# A nanobody against a bacterial DUF433 domain-containing protein

A tryptophan near the start of a helix was the most distinctive residue of this site on a bacterial DUF433 domain-containing protein. Around it lay a proline, alanine and glycine surface and a tyrosine flanked by acidic residues. The binder was a 123-residue nanobody, numbered sequentially along its chain and not by an antibody scheme.

Target sequence: MDEQELIERYIDLETDRYPGGRADARLREYGVPVWALIGQLRALDGNVDELARDYELPREAVEAALGYYRCNKEYIDARLLLNSA

Starting nanobody: QVQLQESGGGLVQAGGSLRLTCALSERVSEKSSLGWFRQPPGKEREFVASLLVATGYTHYTDSVKGRFTISRDNAENTLYLQMNSLKTEDTAVYYCAASLRPARGDIERYDYWGQGTQVTVSS

Computed backbone of the complex, before any changes:
């Protein structure tokens, strides 16, 4: 499945309603922010299968979050830095 | 081996507030999760709230959303549960717990447990 197609299917792209805008984008239906998934993936040393199991998500939803992150890296990284203060 | 000790339980009227504290004997790794569980009278232990150390991401059971807040103080190795708008159905023994890996509400992932503190909500 195309990366953009995954993003559109799994990521709630209507981010204007969130204070952080695109930095606070979430998975549709599951409600998990992309920044939370990316931060946890780093703690798991990049283990995507473990991340999907831990969050009880389909692998494709995790892949969509990764694709969104690649397109919005600066925003997601900044959001994670705010948590680590 | 991390050890956990709860405190702050007691008797409180419905609509009131209570803050539970969990002292941890040492810092946990960034892969860890911290959580609160409870055991109502005659029921099995159930998930209340969790916090993932790496990100600060929190997760709550539906019945406490908007009323309870899990938080952490790294400097004091302390986990908190702020409980507002308490209801009689919140009456339970409350346990803090730690997992050495990411976990949310999956009780089987939590390896270390406190001994519990009683919360009783009167009408």
């Amino acid at each position: 499945m195309d990366e953009q197609e995954l993003i559109e299917r799994y990521i709630d792209l209507e981010t204007d309603r969130y204070p952080g805008g695109r930095a606070d984008a979430r998975l549709r239906e599951y409600g998990v922010p992309v920044w939370a998934l990316i931060g946890q993936l780093r703690a798991l040393d990049g283990n995507v299968d473990e991340l999907a199991r831990d969050y009880e998500l389909p692998r494709e939803a995790v892949e969509a979050a990764l694709g969104y992150y690649r397109c919005n890296k600066e925003y997601i990284d900044a959001r994670l830095l705010l948590n680590s203060a | 081996q991390v050890q956990l000790q709860e405190s702050g339980g007691g008797l409180v009227q419905a609509g009131g507030s209570l803050r539970l504290t969990c002292a941890l004997s040492e810092r946990v790794s960034e892969k860890s999760s911290l959580g609160w569980f409870r055991q109502p009278p005659g029921k099995e232990r159930e998930f209340v709230a969790s916090l993932l150390v790496a990100t600060g991401y929190t997760h709550y059971t539906d019945s406490v959303k908007g009323r309870f807040t899990i938080s952490r103080d790294n400097a004091e190795n302390t986990l908190y549960l702020q409980m507002n708008s308490l209801k009689t159905e919140d009456t339970a023994v409350y346990y803090c717990a730690a997992s050495l890996r990411p976990a949310r509400g999956d009780i089987e992932r939590y390896d270390y447990w406190g001994q519990g503190t009683q919360v009783t909500v009167s009408s």

Structures and outcomes alike were computed, not measured, with each effect drawn from a comparison of predicted interfaces. A script chose the swaps, and each round was built on and compared with the best design so far, called the working design.

At the start, the binder's K31 in CDR1 rested on target A43. In CDR2, L52 touched target Q40 and Y55, T55 lay against target W35 and G39 with a backbone hydrogen bond to N83, and Y57 covered target P33, W35, A36 and Y55. CDR3 supplied P102, R104 and R109 around target D54.

## CDR3 and CDR1 along the target's helices

Round 1 swapped R to K at position 104 and R to A at position 109, both in CDR3, and gave a poorer predicted binder. R104 had leaned on target Y55, and R109 had formed a salt bridge with target D54. The variant could not be placed reliably. Losing the charge pair may have mattered, but the swaps were not separated, and neither was kept.

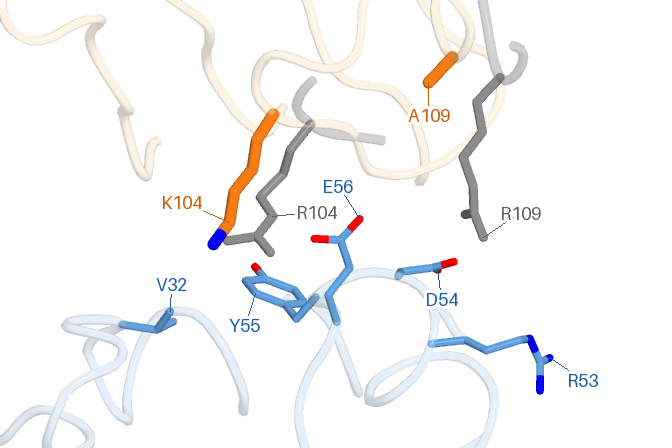
R to K at 104 and R to A at 109 near target D54, Y55 and E56, with old side chains gray, new ones orange and target residues blue. Only one of the repeated predictions is pictured each time, with dashes for its possible hydrogen bonds; the text goes by what most predictions agree on, which may be fewer bonds.

In round 2, E to R at position 30 in CDR1 and P to Y at position 102 in CDR3 were together expected to enhance affinity. R30 settled against target A43, which the glutamate had only grazed. Y102 lay on target D54 and Y55, where proline had met Q40 and D54, while binder L52 lost its packing with Y55. An aromatic neighbor for the target's tyrosine was a plausible gain, though the credit could not be divided. Both swaps entered the working design.

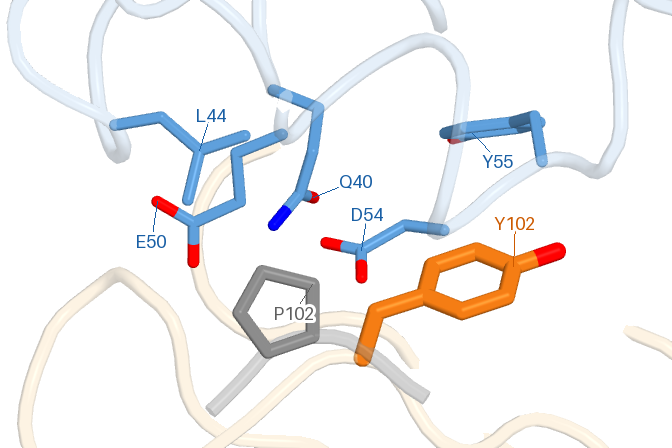
P to Y at 102, with target Q40, D54 and Y55.

## The surface around W35 and Y55

Round 3 combined Y to G at position 57 in CDR2 with R to M at position 109 in CDR3, a pair predicted to be strongly deleterious. Y57 had covered target P33, W35 and A36, whereas R109 by then only brushed target D54. No dependable binding arrangement emerged. Stripping the ring from a nonpolar patch seemed the likelier cause, although this pair alone could not show it.

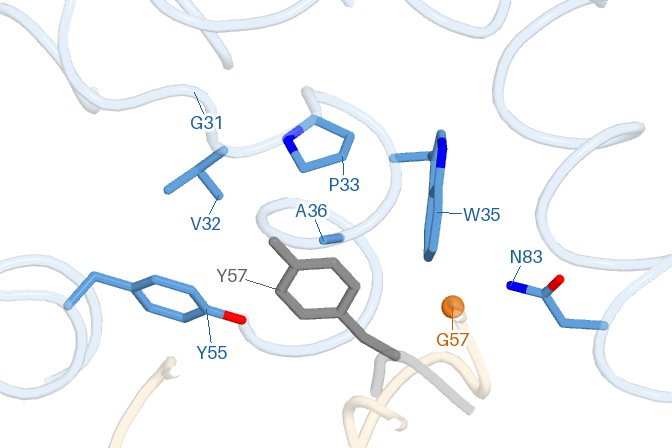
Y to G at 57, with target P33, W35, A36 and Y55.

Round 4 swapped Y to N at position 57 alone, and the result was a far poorer predicted binder. The contacts with target P33, W35 and A36 gave way to an uncertain placement. A short polar amide probably could not replace the broad face that tyrosine offered these residues.

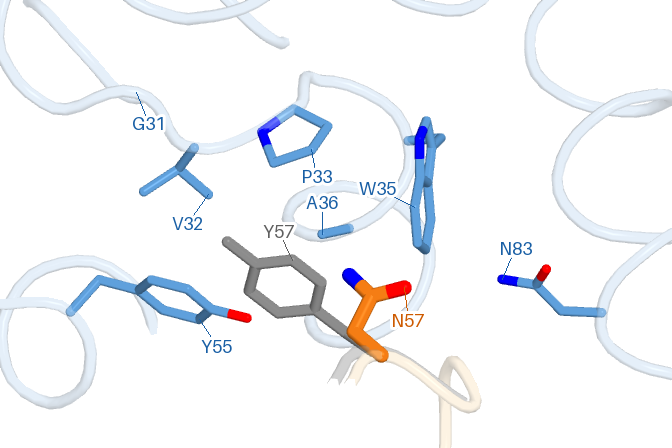
Y to N at 57, laid onto the earlier design's pose, with target P33, W35 and A36.

Y to T at position 57, in round 5, was computed to be unfavorable, though less so than asparagine. Again the binder had no trustworthy position on the target. Threonine has a methyl group but presumably lacked the reach to span target P33, W35 and A36. The working design retained Y57.

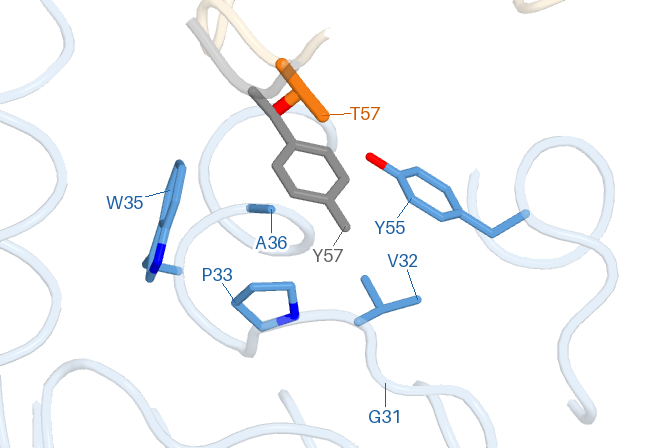
Y to T at 57, with target P33, W35, A36 and Y55.

Round 6 swapped Y to D at position 102 in CDR3, which was expected to reduce affinity sharply. The tyrosine had rested on target D54 and Y55, and the aspartate variant could not be located with confidence. It likely suffered both from lost packing surface and from a negative charge brought close to D54.

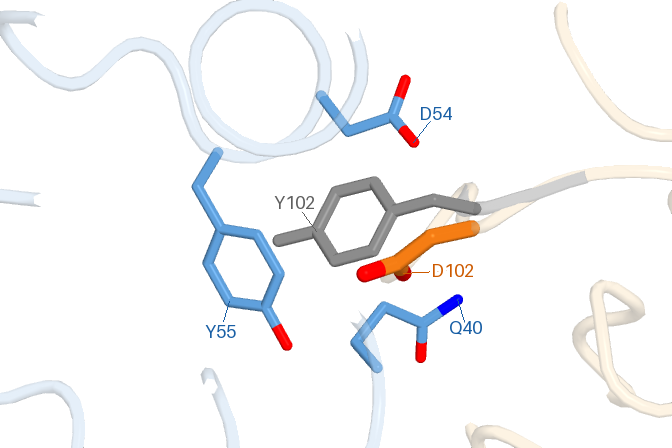
Y to D at 102, laid onto the earlier design's pose, with target Q40, D54 and Y55.

In round 7, A to Q at position 54 in CDR2 was predicted to be very harmful. The binder's alanine had sat just within reach of target G39, Q40 and A43, and with glutamine the complex became uncertain. The light contact may have marked a tight gap against the helix, with no room for a longer side chain.

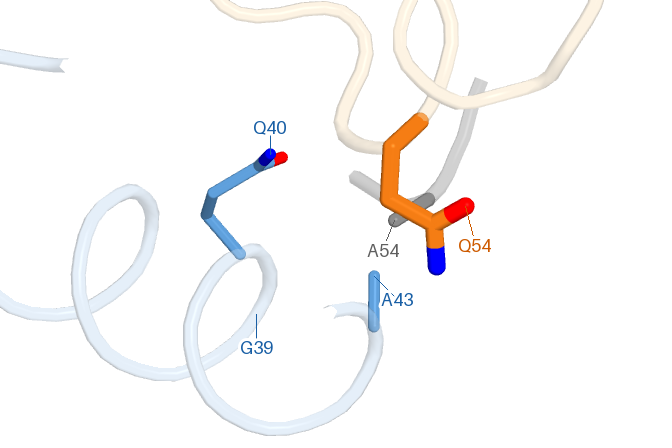
A to Q at binder position 54, with target G39, Q40 and A43.

Round 8 swapped T to S at position 55 in CDR2 and produced a better predicted binder. Serine kept threonine's contacts with target W35, A36 and G39, along with the backbone hydrogen bond to N83. Elsewhere, binder K31 regained target A43 and binder Y57 regained target Y55. Dropping a methyl group may have let the loop sit more closely against the helix. S55 was carried forward.

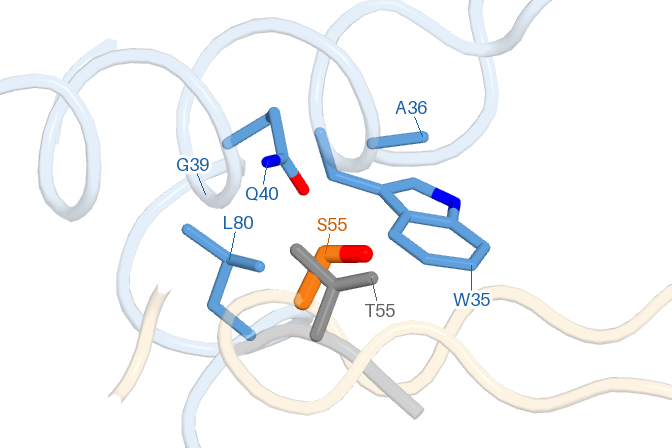
T to S at binder position 55, with target W35, A36 and G39.

## The rim and the aromatic contacts

R to N at position 30 in CDR1 and Y to R at position 57 in CDR2 made up round 9 and were computed to be highly unfavorable. In the working design, R30 touched target A43, hydrogen-bonded to the backbone of R42 and formed a salt bridge with D45. Y57 covered target P33, W35, A36 and Y55. The variant had no reliable placement. A flexible, charged arginine probably suited that patch poorly, but the swap at 30 may also have contributed.

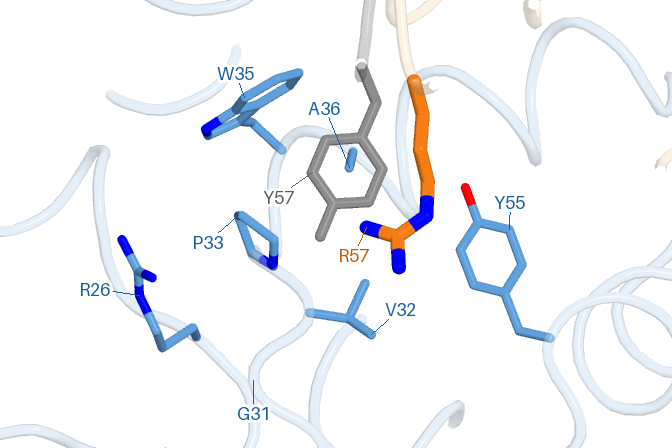
Y to R at 57, with target R26, P33, W35 and Y55.

Round 10 swapped D to R at position 111 in CDR3 and was predicted to be neutral. Neither side chain held a steady contact with the target. Binder R101 gained a salt bridge with target E50, while binder Y57 lost target Y55. This charge reversal away from the interface brought no net benefit and was not adopted.

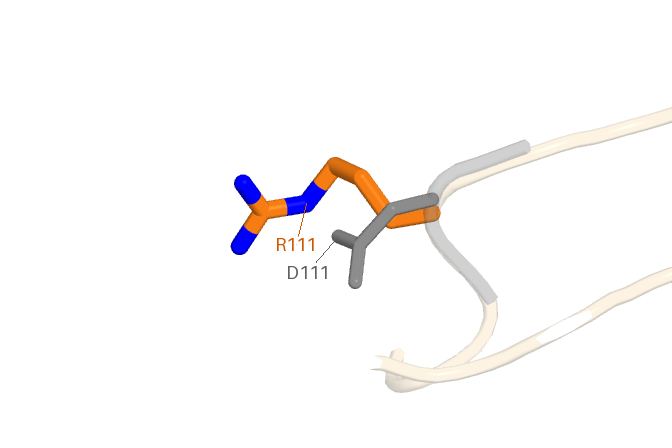
D to R at 111, with no target residue close enough to be drawn.

Round 11 paired R to Q at position 30 with Y to I at position 57, giving a much poorer predicted binder. It removed the arginine that reached target R42, A43 and D45 and the ring that covered P33, W35, A36 and Y55, and no convincing complex remained. Isoleucine's failure to rescue the pair hinted that position 57 needed a flat ring as well as nonpolar character, though the second swap clouded that inference.

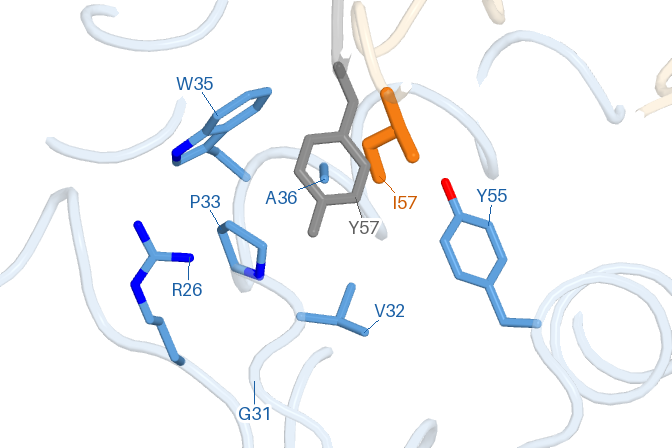
Y to I at 57, with target P33, W35, A36 and Y55.

In round 12, S to G at position 55 in CDR2 and Y to M at position 102 in CDR3 were jointly predicted to be harmless. Glycine gave up the packing against target W35, A36 and G39 but kept the hydrogen bond to N83, which needs only backbone. Methionine touched target Q40 as well as D54 and Y55, and binder R104 returned to Y55. Both swaps may have been tolerated, or one may have offset the other. The working design stayed unchanged.

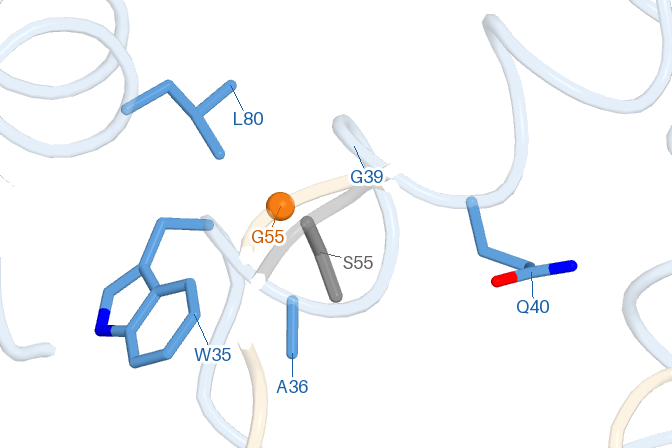
S to G at binder position 55, with target W35, A36 and G39.

Y to W at position 102, in round 13, was expected to reduce affinity. Tryptophan met the same target residues, D54 and Y55. Binder R109 gained a hydrogen bond to the backbone of D54, but binder Y57 lost target Y55. The larger ring may have disturbed how the two loops shared that tyrosine, and Y102 stayed.

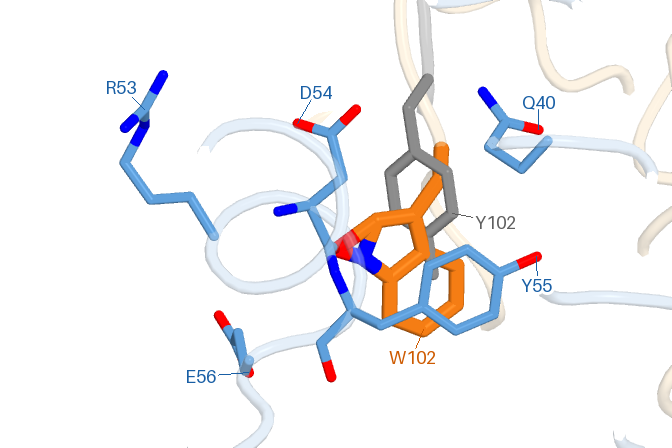
Y to W at 102, with target Q40, D54 and Y55.

## Around Q40 and N83

Round 14 swapped L to A at position 52 in CDR2 and yielded a far better predicted binder. Leucine had only skimmed target Q40 and Y55, and alanine just grazed Q40. The larger changes lay elsewhere: binder K31 gained a backbone hydrogen bond to target Q40, and binder R101 gained packing and a salt bridge with target D54. Binder R30 lost its hold on target R42, A43 and D45. Removing bulk that made little contact apparently let the nanobody reseat itself. A52 joined the working design.

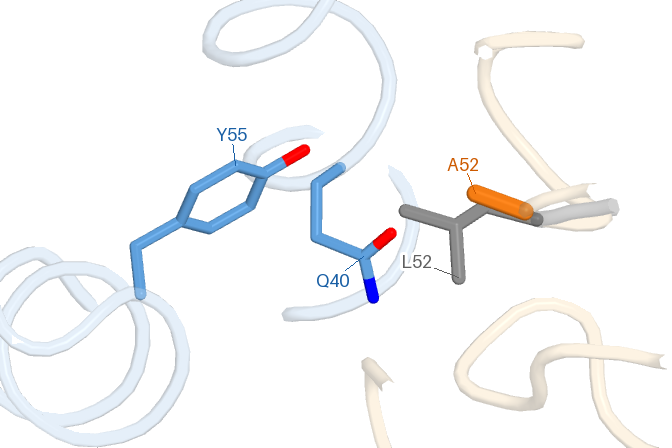
L to A at 52, with target Q40 and Y55.

In round 15, G to I at position 56 in CDR2 left predicted binding essentially unchanged. Glycine had been in faint contact with target W35 and N83, and isoleucine lay against N83. There seemed to be room here, but little reward for setting a hydrocarbon beside a polar amide. Glycine was retained.

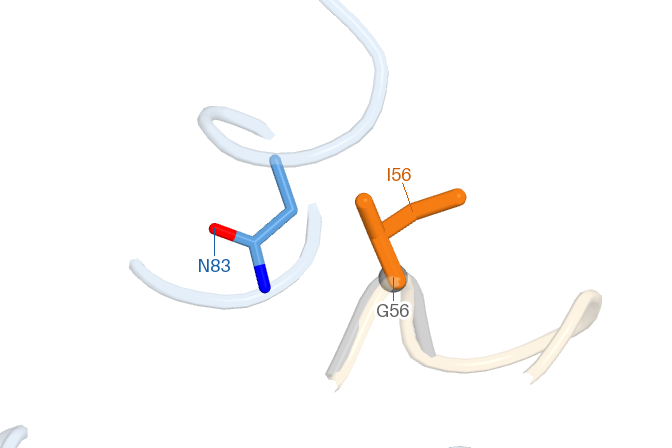
G to I at binder position 56, with target N83.

Round 16 swapped S to F at position 55 in CDR2 and R to K at position 109 in CDR3, and the pair was predicted to be deleterious. Phenylalanine kept target G39 and the backbone bond to N83, but traded A36 for R42 and L80. Lysine preserved the salt bridge that R109 now made with target E56, while losing its hydrogen bond to the D54 backbone. Binder K31 also came off target A43. Either swap could have carried the cost, and neither was kept.

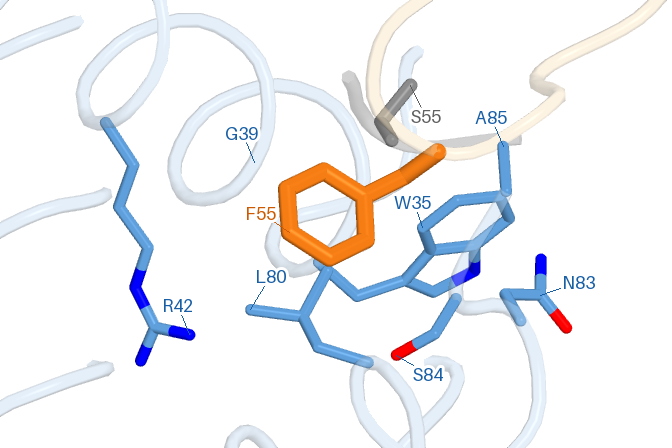
S to F at binder position 55, with target G39, R42, L80 and N83.

Round 17 swapped Y to W at position 102, now alongside A52, and was computed to be unfavorable. Tryptophan matched tyrosine's contacts with target Q40, D54 and Y55 and added a hydrogen bond to Y55. These contacts did not explain the decline, but it agreed with round 13.

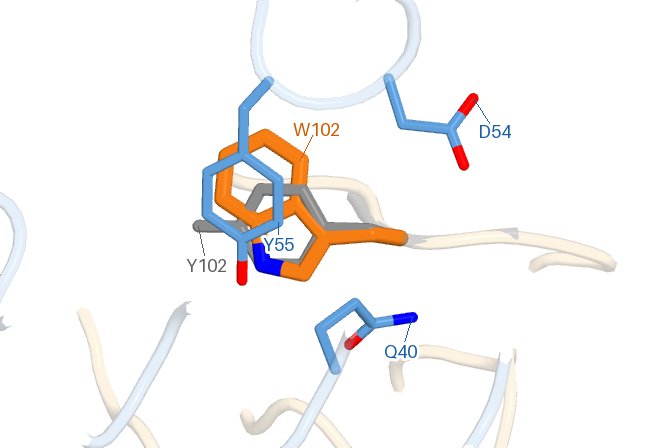
Y to W at 102 in the A52 design, with target Q40, D54 and Y55.

S to Y at position 55, alone in round 18, was predicted to be harmful. Tyrosine reached target R42, L80 and N83 and kept G39 and the backbone bond, but it lost A36, and binder K31 again left target A43. The resemblance to round 16 suggested that a large ring here held the binder away from the helix despite its added contacts.

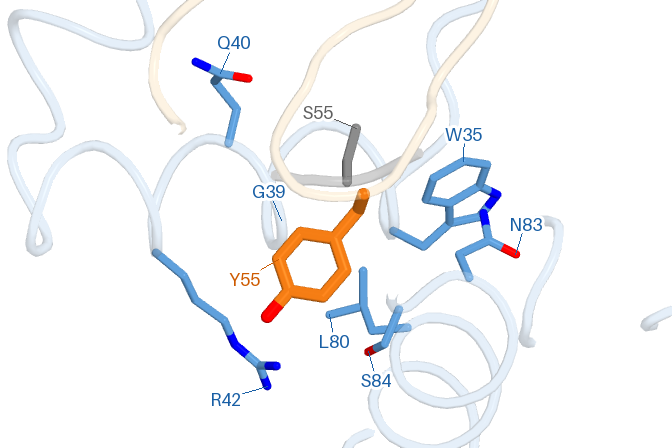
S to Y at binder position 55, with target G39, R42, L80 and N83.

## The interface as a whole

The best design overall came from round 14. It carried E to R at position 30, L to A at position 52, T to S at position 55 and P to Y at position 102. It was a far better predicted binder than the start, with a confidently modelled interface.

Final nanobody: QVQLQESGGGLVQAGGSLRLTCALSERVSRKSSLGWFRQPPGKEREFVASLAVASGYTHYTDSVKGRFTISRDNAENTLYLQMNSLKTEDTAVYYCAASLRYARGDIERYDYWGQGTQVTVSS

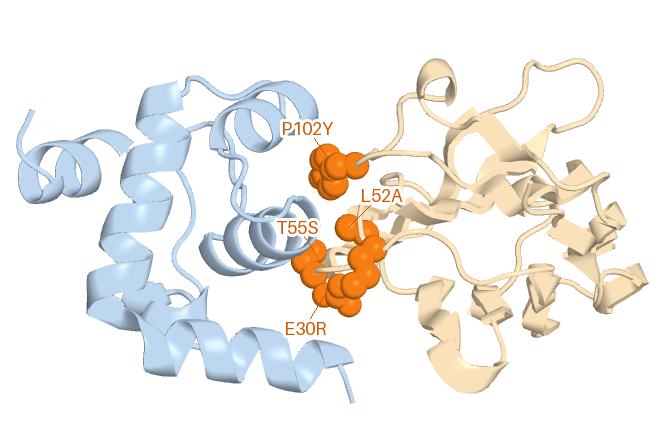
The whole final complex, with the target pale blue, the binder pale orange and side chains that differ from the start as orange spheres.

The predictions favored tyrosine at binder position 57, spread over target P33, W35, A36 and Y55. Every variant lacking it fared worse, although no other aromatic was tried. They also favored Y102 against target Q40, D54 and Y55. Methionine there was tolerated in a paired swap, while aspartate and tryptophan were unfavorable.

The target's acidic edge was met by binder R101 at D54 and by R109 at E56 and the D54 backbone. Positive charge suited that edge, though neither arginine was tested alone. Binder K31 completed the interface at target Q40, A43 and L44, whereas R30's contacts did not persist.

Facing the helix that runs through target A36, G39 and Q40, the predictions favored small side chains: alanine at binder positions 52 and 54, and serine at 55 with its backbone bond to target N83. They argued against bulk at these positions, against negative charge beside target D54, and against giving up the ring over target W35.